# Binding a strand edge and a nonpolar patch with a nanobody

An exposed strand offers backbone groups that need hydrogen-bond partners, while the nonpolar side chains around it need a surface of matching shape. This site on a glutathione S-transferase family protein from Enterobacteriaceae posed both problems to a nanobody. All structures and binding outcomes described here came from computation, and none was measured.

Target sequence: MITLWGRNNSTNVKKVLWTLEELELPYQQIQAGGKFGVNHDADYLAMNPNGLVPLLKDDETNLLLWESNAIVRYLAAQYGQKPAMG

Starting nanobody: QVQLQESGGGLEQPGGSLRLSCATSGVISDVQVSGWYRQAPGKQRELVATFVKGRGILYADFVEGRFTISRDNAKNTVYLQMNGLRPEDTAVYYCHALERLPVPGIMIQYWGQGTQVTVSS

Predicted starting complex, target first:
Amino acid sequence: MITLWGRNNSTNVKKVLWTLEELELPYQQIQAGGKFGVNHDADYLAMNPNGLVPLLKDDETNLLLWESNAIVRYLAAQYGQKPAMG
Amino acid sequence: QVQLQESGGGLEQPGGSLRLSCATSGVISDVQVSGWYRQAPGKQRELVATFVKGRGILYADFVEGRFTISRDNAKNTVYLQMNGLRPEDTAVYYCHALERLPVPGIMIQYWGQGTQVTVSS
Repeated sequence: MITLWGRNNSTNVKKVLWTLEELELPYQQIQAGGKFGVNHDADYLAMNPNGLVPLLKDDETNLLLWESNAIVRYLAAQYGQKPAMG
Repeated sequence: QVQLQESGGGLEQPGGSLRLSCATSGVISDVQVSGWYRQAPGKQRELVATFVKGRGILYADFVEGRFTISRDNAKNTVYLQMNGLRPEDTAVYYCHALERLPVPGIMIQYWGQGTQVTVSS
């Protein structure tokens, strides 16, 4: 399962959402940052000490990723390299 | 190979105490987070208490001062002292660590196998 924390009106979160949709990956999103809060809660900071959005958790790899460009590169490398999709 | 191993769980009465231990075998080179989660049957896993690099110790609100996290770096061991136990504290308690990898923006999680804590009236 892929979980993404972030608010829809963040440019950085939009990059990740678009990448997830383009790769046709199943995911759940938790609204976080700005008015939604969450990103300064203890349980969020235990996954992402910098307290920023986006945050991506991939249960298949046990990885957490804190930066939108790192997340996009990760998703492309991990899920974009199939023989049929090249 | 990094492994986390919990111990110290068991059966207690309300108001009782338990001390959990989490020993780490292997080497974690850049520890960002080290602490405890719990999961009750049919519920999501939730944070209990943790060390967070650059922020100190964080406790979940439900702890209400009853639990204390500590560590012995010479033994690579993290502890959870649980006092004033309540039936709602019944859960499997998991040790957790978060390592920052050399690749920017990537962290890896480590989980123990869990130790059962049961509080009955």

Residues are numbered sequentially along each chain, not by an antibody scheme. In the starting model, the binder's CDR3 paired with the backbone of target Asn62, Leu64 and Trp66, while CDR1, CDR2 and the framework covered the target's helix and loop from Ala42 to Pro49. Each trial made one mutation in the best design so far, called the template.

## 1. Y59P

Carrying Y59P, the binder was predicted to attach to the target about as firmly as before. Tyr59 in CDR2 only grazed target Ala42, and proline made no lasting contact. Binder Leu47 also lost its contact with target Ala46, apparently at little cost. The template was kept.

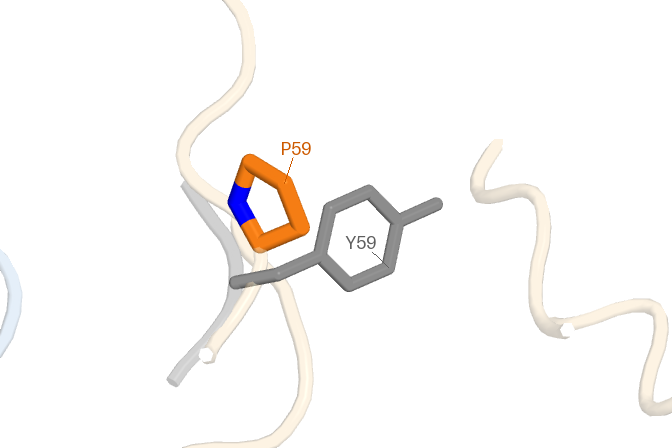
Y59P, with the old side chain gray and the new one orange; target residues, blue in close-ups, are too distant to appear here. These views use one predicted model apiece and draw its polar contacts as dashes; the text counts only contacts that most of the models share.

## 2. G105N

With G105N, predicted binding came out about equal to the template's. Asparagine preserved this CDR3 position's backbone hydrogen bond to target Trp66 and added packing against that residue. The extra contact brought no evident benefit, so glycine stayed.

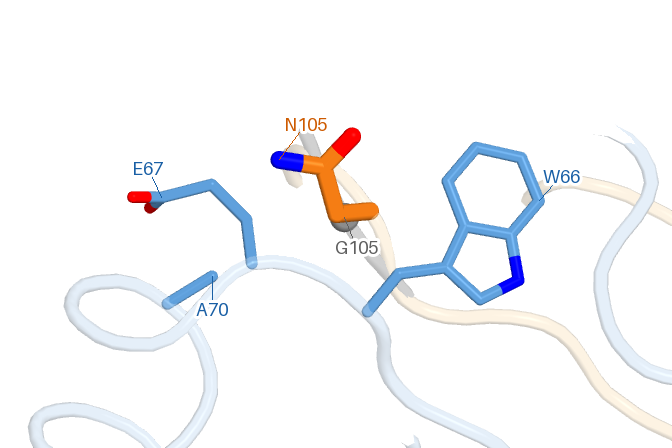
G105N beside target Trp66, Glu67 and Ala70.

## 3. V33F

With V33F, modelled binding weakened sharply. Val33 in CDR1 had rested against target Ala46, whereas the mutant could not be placed reliably on the target. A phenyl ring may have been too large for the space against the helix. Valine was retained.

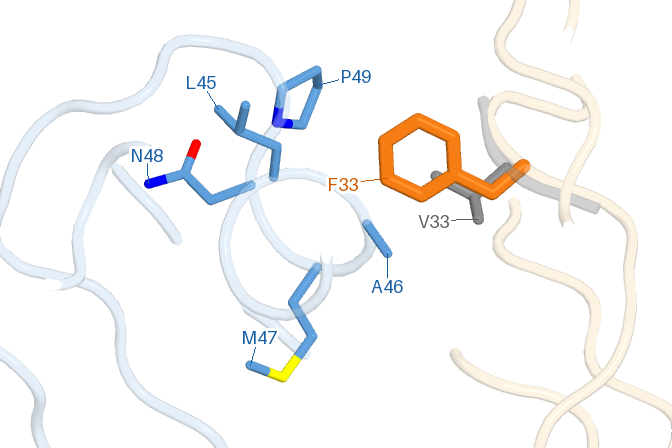
V33F with the target stretch from Leu45 to Pro49.

## 4. L98W

Carrying L98W, the binder was expected to attach less firmly. Leu98 in CDR3 had touched target Met47 and Leu64, bridging helix and strand. With tryptophan there was no dependable model of the complex, so crowding by the indole remained only a plausible explanation. The mutation was dropped.

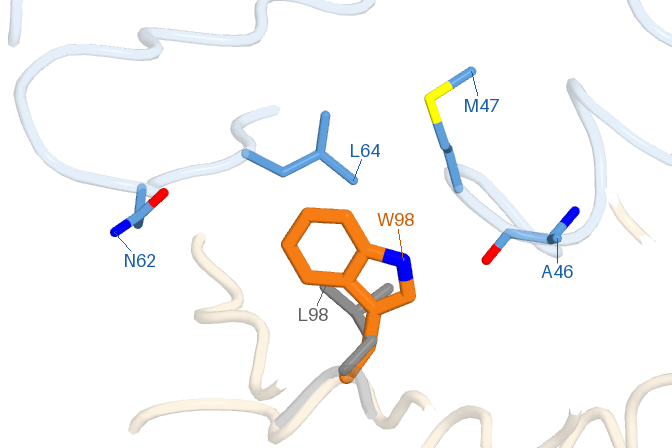
L98W near target Ala46, Met47, Asn62 and Leu64.

## 5. M107F

With M107F, computed binding came out stronger than for the template. Met107 in CDR3 had lain against target Leu64, Leu65 and Trp66. Phenylalanine kept the backbone hydrogen bond to Leu64 and the packing with Leu64 and Trp66, but gave up Leu65, while binder Leu98 lost target Met47.

A flat, rigid ring may have suited this leucine and tryptophan surface better than a flexible thioether chain, despite reaching less of it. M107F entered the template.

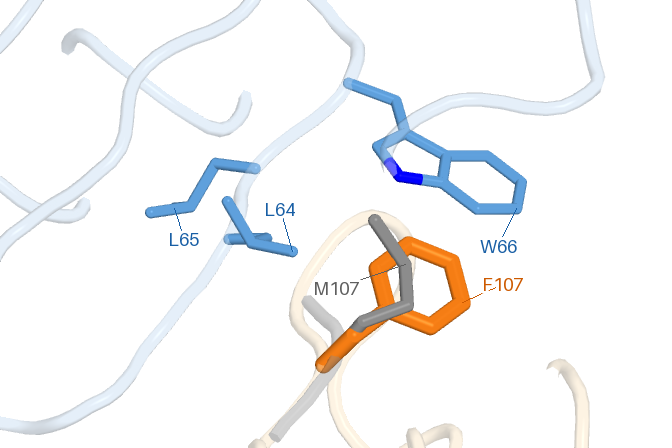
M107F against target Leu64, Leu65 and Trp66.

## 6. R55S

With R55S, predicted binding weakened. Arg55 in CDR2 had leaned on target Leu45 and Pro49 and hydrogen-bonded to the Pro49 backbone. Arginine can do both because its long hydrocarbon stem ends in hydrogen-bond donors. Serine, presumably too short, held no stable contact and was not adopted.

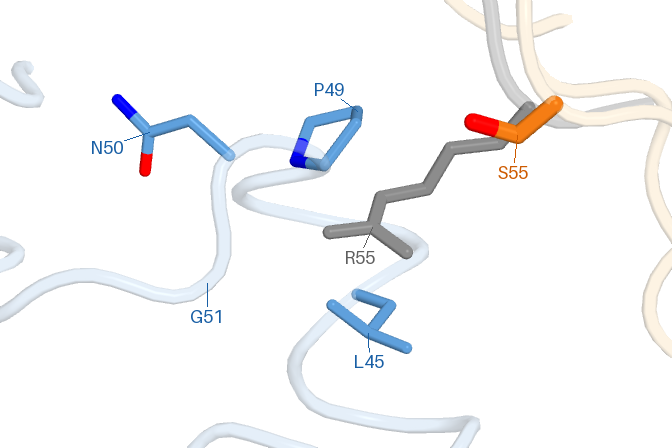
R55S near target Leu45, Pro49, Asn50 and Gly51.

## 7. I106M

Carrying I106M, the binder was predicted to attach with roughly equal firmness. Ile106 in CDR3 had contacted target Leu63 and Leu65. Methionine kept both and reached target Tyr74 on a nearby helix, but the cost of ordering a flexible chain may have offset that gain. The template did not change.

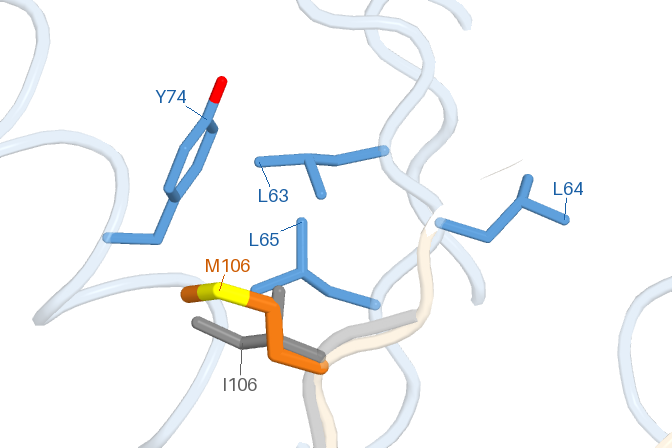
I106M with target Leu63, Leu64, Leu65 and Tyr74.

## 8. I106W

With I106W, modelled binding came out stronger than for the template. Tryptophan let go of target Leu63, kept Leu65, packed against Tyr74 and formed a hydrogen bond to the backbone of Ala70.

Methionine had also reached Tyr74 without benefit, so reach alone seemed insufficient. The indole probably helped by combining a broad, rigid face with an NH able to donate to a carbonyl. I106W joined M107F in the template.

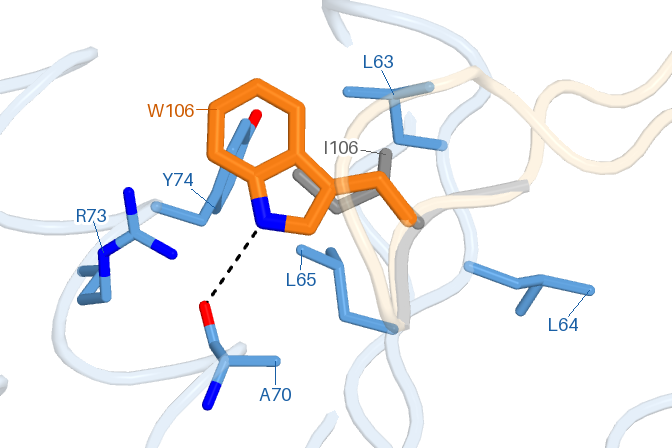
I106W among target Leu63, Leu65, Ala70, Arg73 and Tyr74.

## 9. S34V

With S34V, computed binding held steady. Neither serine nor valine at this CDR1 position made persistent contact with the target, so the added nonpolar surface presumably had nothing there to cover. Serine stayed.

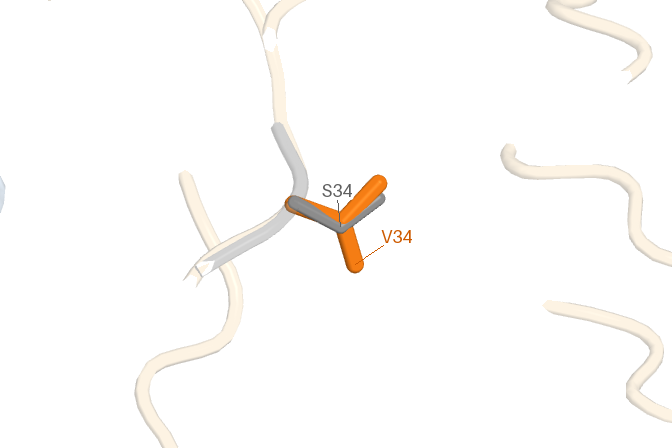
S34V, with no target residue near enough to show.

## 10. G54A

Carrying G54A, the binder was expected to attach about as firmly as the template. Gly54 in CDR2 had no regular partner on the target, and alanine merely brushed target Pro49. So light a touch seemed to count for little, and the mutation was left out.

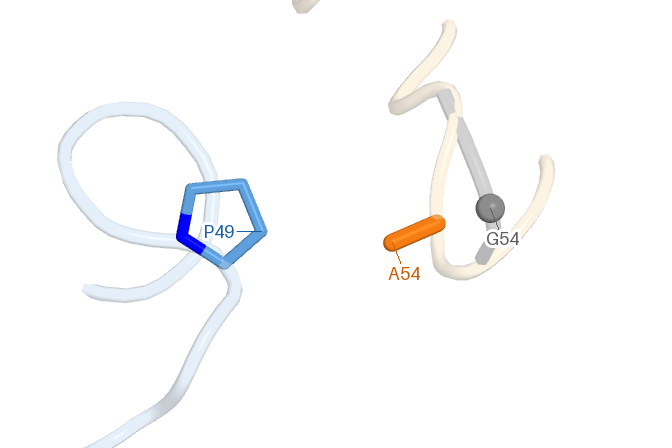
G54A beside target Pro49.

## 11. L98I

With L98I, predicted binding came out weaker than for the template. Both isomers contacted target Leu64, but in the mutant, binder Trp106 lost its hydrogen bond to target Ala70 and picked up target Leu63. Isoleucine branches closer to the backbone, which may have shifted CDR3. Together with L98W, this suggested that both size and shape mattered here. Leucine was kept.

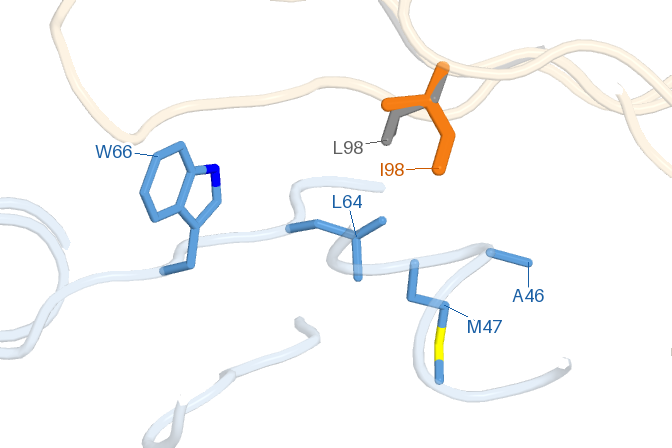
L98I near target Ala46, Met47, Leu64 and Trp66.

## 12. F107M

With F107M, modelled binding weakened. The restored methionine matched phenylalanine's backbone bond to target Leu64 and its packing with Leu64 and Trp66. Binder Leu98 regained target Met47, while binder Trp106 traded its bond to target Ala70 for contact with Leu63. The ring had now been favored in two backgrounds, perhaps because it seated the loop better, and it remained.

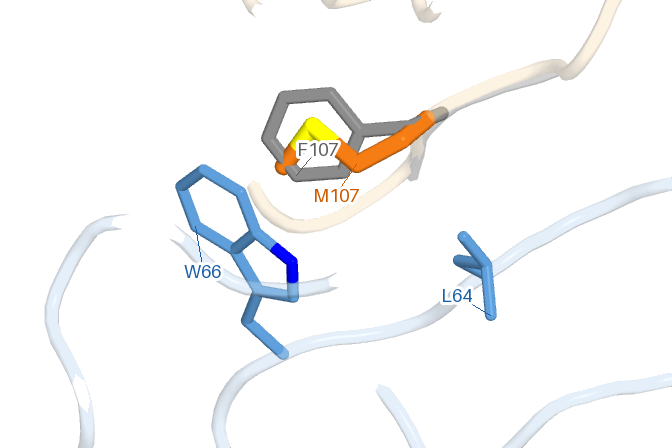
F107M against target Leu64 and Trp66.

## 13. Q109L

Carrying Q109L, the binder was predicted to attach far less firmly. Like glutamine, leucine at this CDR3 position made a backbone hydrogen bond with target Asn62 and touched Leu64, so the local contacts did not explain the drop.

Elsewhere, binder Leu47 lost target Ala46, and binder Trp106 exchanged its bond to target Ala70 for packing with Leu63. The binder may therefore have settled differently as a whole. Glutamine stayed.

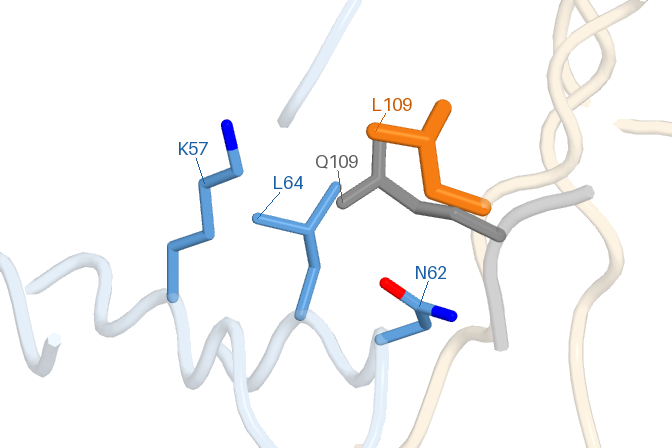
Q109L with target Lys57, Asn62 and Leu64.

## 14. I108M

With I108M, computed binding came out about level with the template. Methionine kept this CDR3 position's contact with target Leu63 and added Asn62, while binder Gln32 came to rest on target Trp66. More packing again brought no clear advantage, and the template stood.

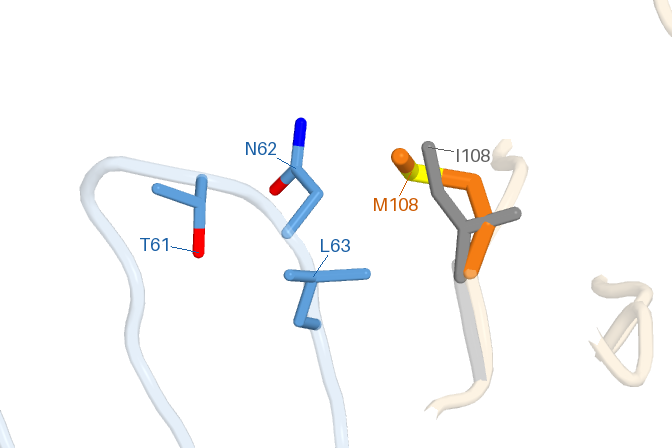
I108M beside target Thr61, Asn62 and Leu63.

## 15. G105R

With G105R, predicted binding weakened greatly. Arginine retained the backbone bond to target Trp66 and spread over Trp66, Glu67 and Ala70. Binder Ile108 gained target Asn62, and binder Trp106 gained target Leu63 but lost its hydrogen bond to Ala70.

Since asparagine had been tolerated in an earlier template, glycine did not appear essential. More likely, the long, charged arginine disturbed the neighboring tryptophan. The mutation was discarded.

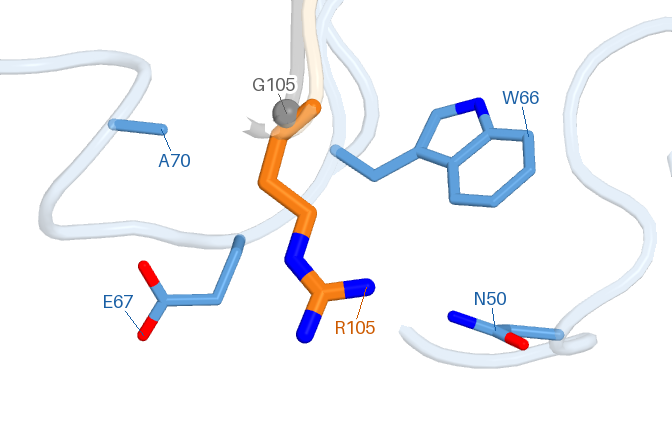
G105R near target Asn50, Trp66, Glu67 and Ala70.

## 16. I108Q

Carrying I108Q, the binder was expected to attach more firmly. Isoleucine had only packed against target Leu63. Glutamine preserved that contact and added hydrogen bonds to the backbone of target Thr61 and Asn62, where a loop ran into the strand.

Methionine, of similar length, had made little difference, which pointed to the amide as the useful feature. I108Q was added to the template.

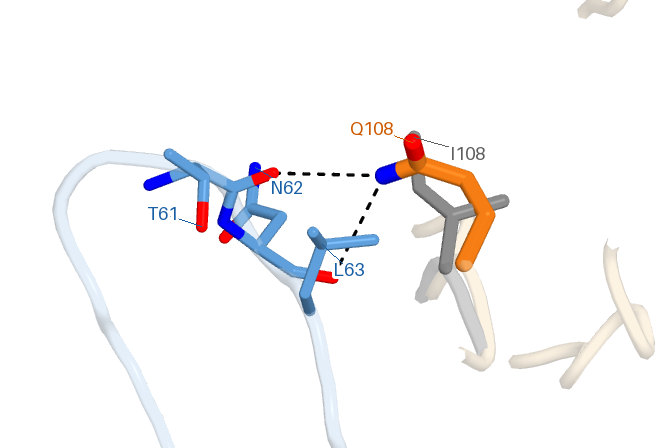
I108Q beside target Thr61, Asn62 and Leu63.

## 17. Q32D

With Q32D, modelled binding came out weaker than for the template. Both residues at this CDR1 position only skimmed target Trp66, though in the mutant, binder Arg55 lost its packing against target Pro49. The new negative charge might have perturbed the nearby loops, but the contacts left the cause uncertain. Glutamine was retained.

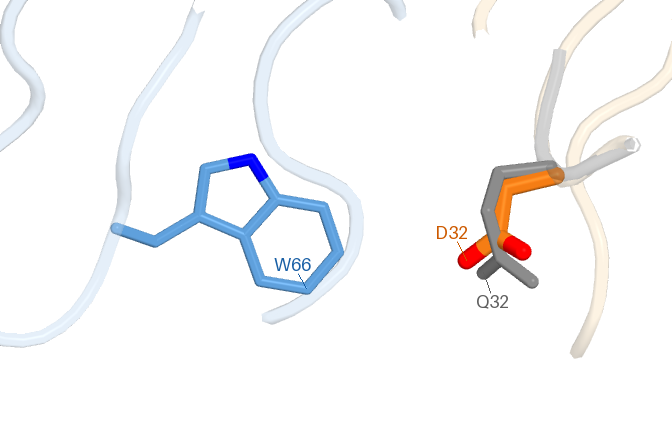
Q32D near target Trp66.

## 18. V52S

With V52S, computed binding held steady. Serine maintained this CDR2 position's contact with target Pro49. Binder Val33 also reached that proline, and binder Thr50 met target Ala46, possibly compensating for the smaller side chain. The template kept valine.

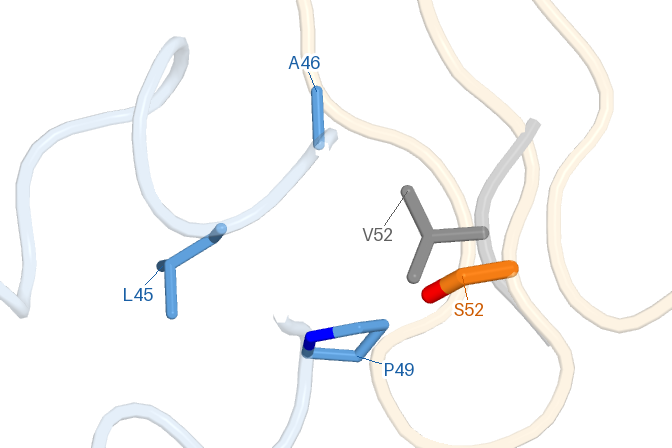
V52S with target Leu45, Ala46 and Pro49.

## 19. G54A

Carrying G54A, now on the template containing Gln108, the binder was predicted to attach with much the same firmness. As before, alanine made glancing contact with target Pro49 where glycine had no steady partner, and it was not carried forward.

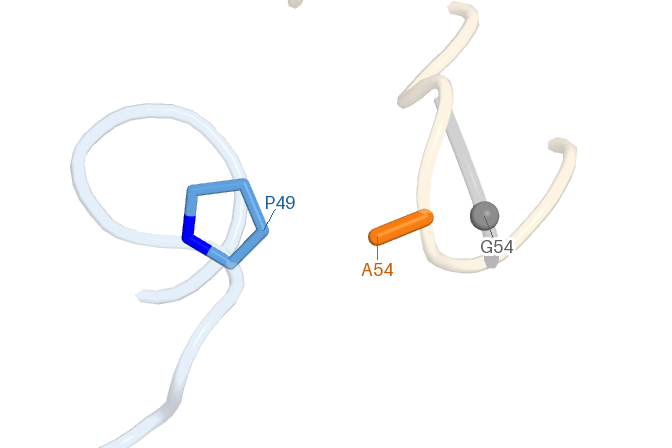
G54A next to target Pro49.

## The resulting design

The best design combined I106W, M107F and I108Q, all in CDR3, and its predicted binding was far better than that of the starting nanobody.

Final sequence: QVQLQESGGGLEQPGGSLRLSCATSGVISDVQVSGWYRQAPGKQRELVATFVKGRGILYADFVEGRFTISRDNAKNTVYLQMNGLRPEDTAVYYCHALERLPVPGWFQQYWGQGTQVTVSS

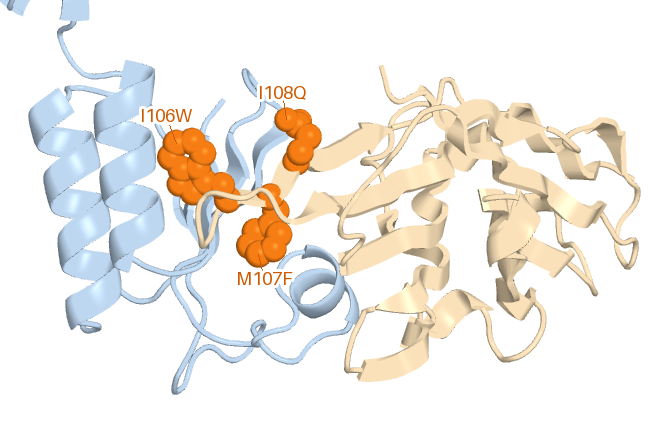
The final complex, with the target pale blue, the binder pale orange and the side chains from I106W, M107F and I108Q as orange spheres.

## What this target wants from a binder

The predictions favored a CDR3 whose backbone at positions 105, 107 and 109 paired with target Trp66, Leu64 and Asn62. Along it, they preferred tryptophan at 106 to cover target Leu65 and Tyr74 and bond to Ala70, phenylalanine at 107 against target Leu64 and Trp66, and glutamine at 108 to meet the backbone of target Thr61 and Asn62. They also favored keeping binder Leu98 and Gln109 against target Leu64, and a long hydrogen-bond donor, Arg55, at target Pro49. Binder Leu47 and Leu58 covered the helix around target Ala42, but neither was varied.

The predictions disfavored large aromatics at binder positions 33 and 98, isoleucine at 98, serine at 55, aspartate at 32, arginine at 105 and leucine at 109. Several setbacks shared the loss of the bond from binder Trp106 to target Ala70, and added packing alone often changed little. Overall, the predictions favored fitted rings on the target's nonpolar surface and polar groups directed at its exposed backbone.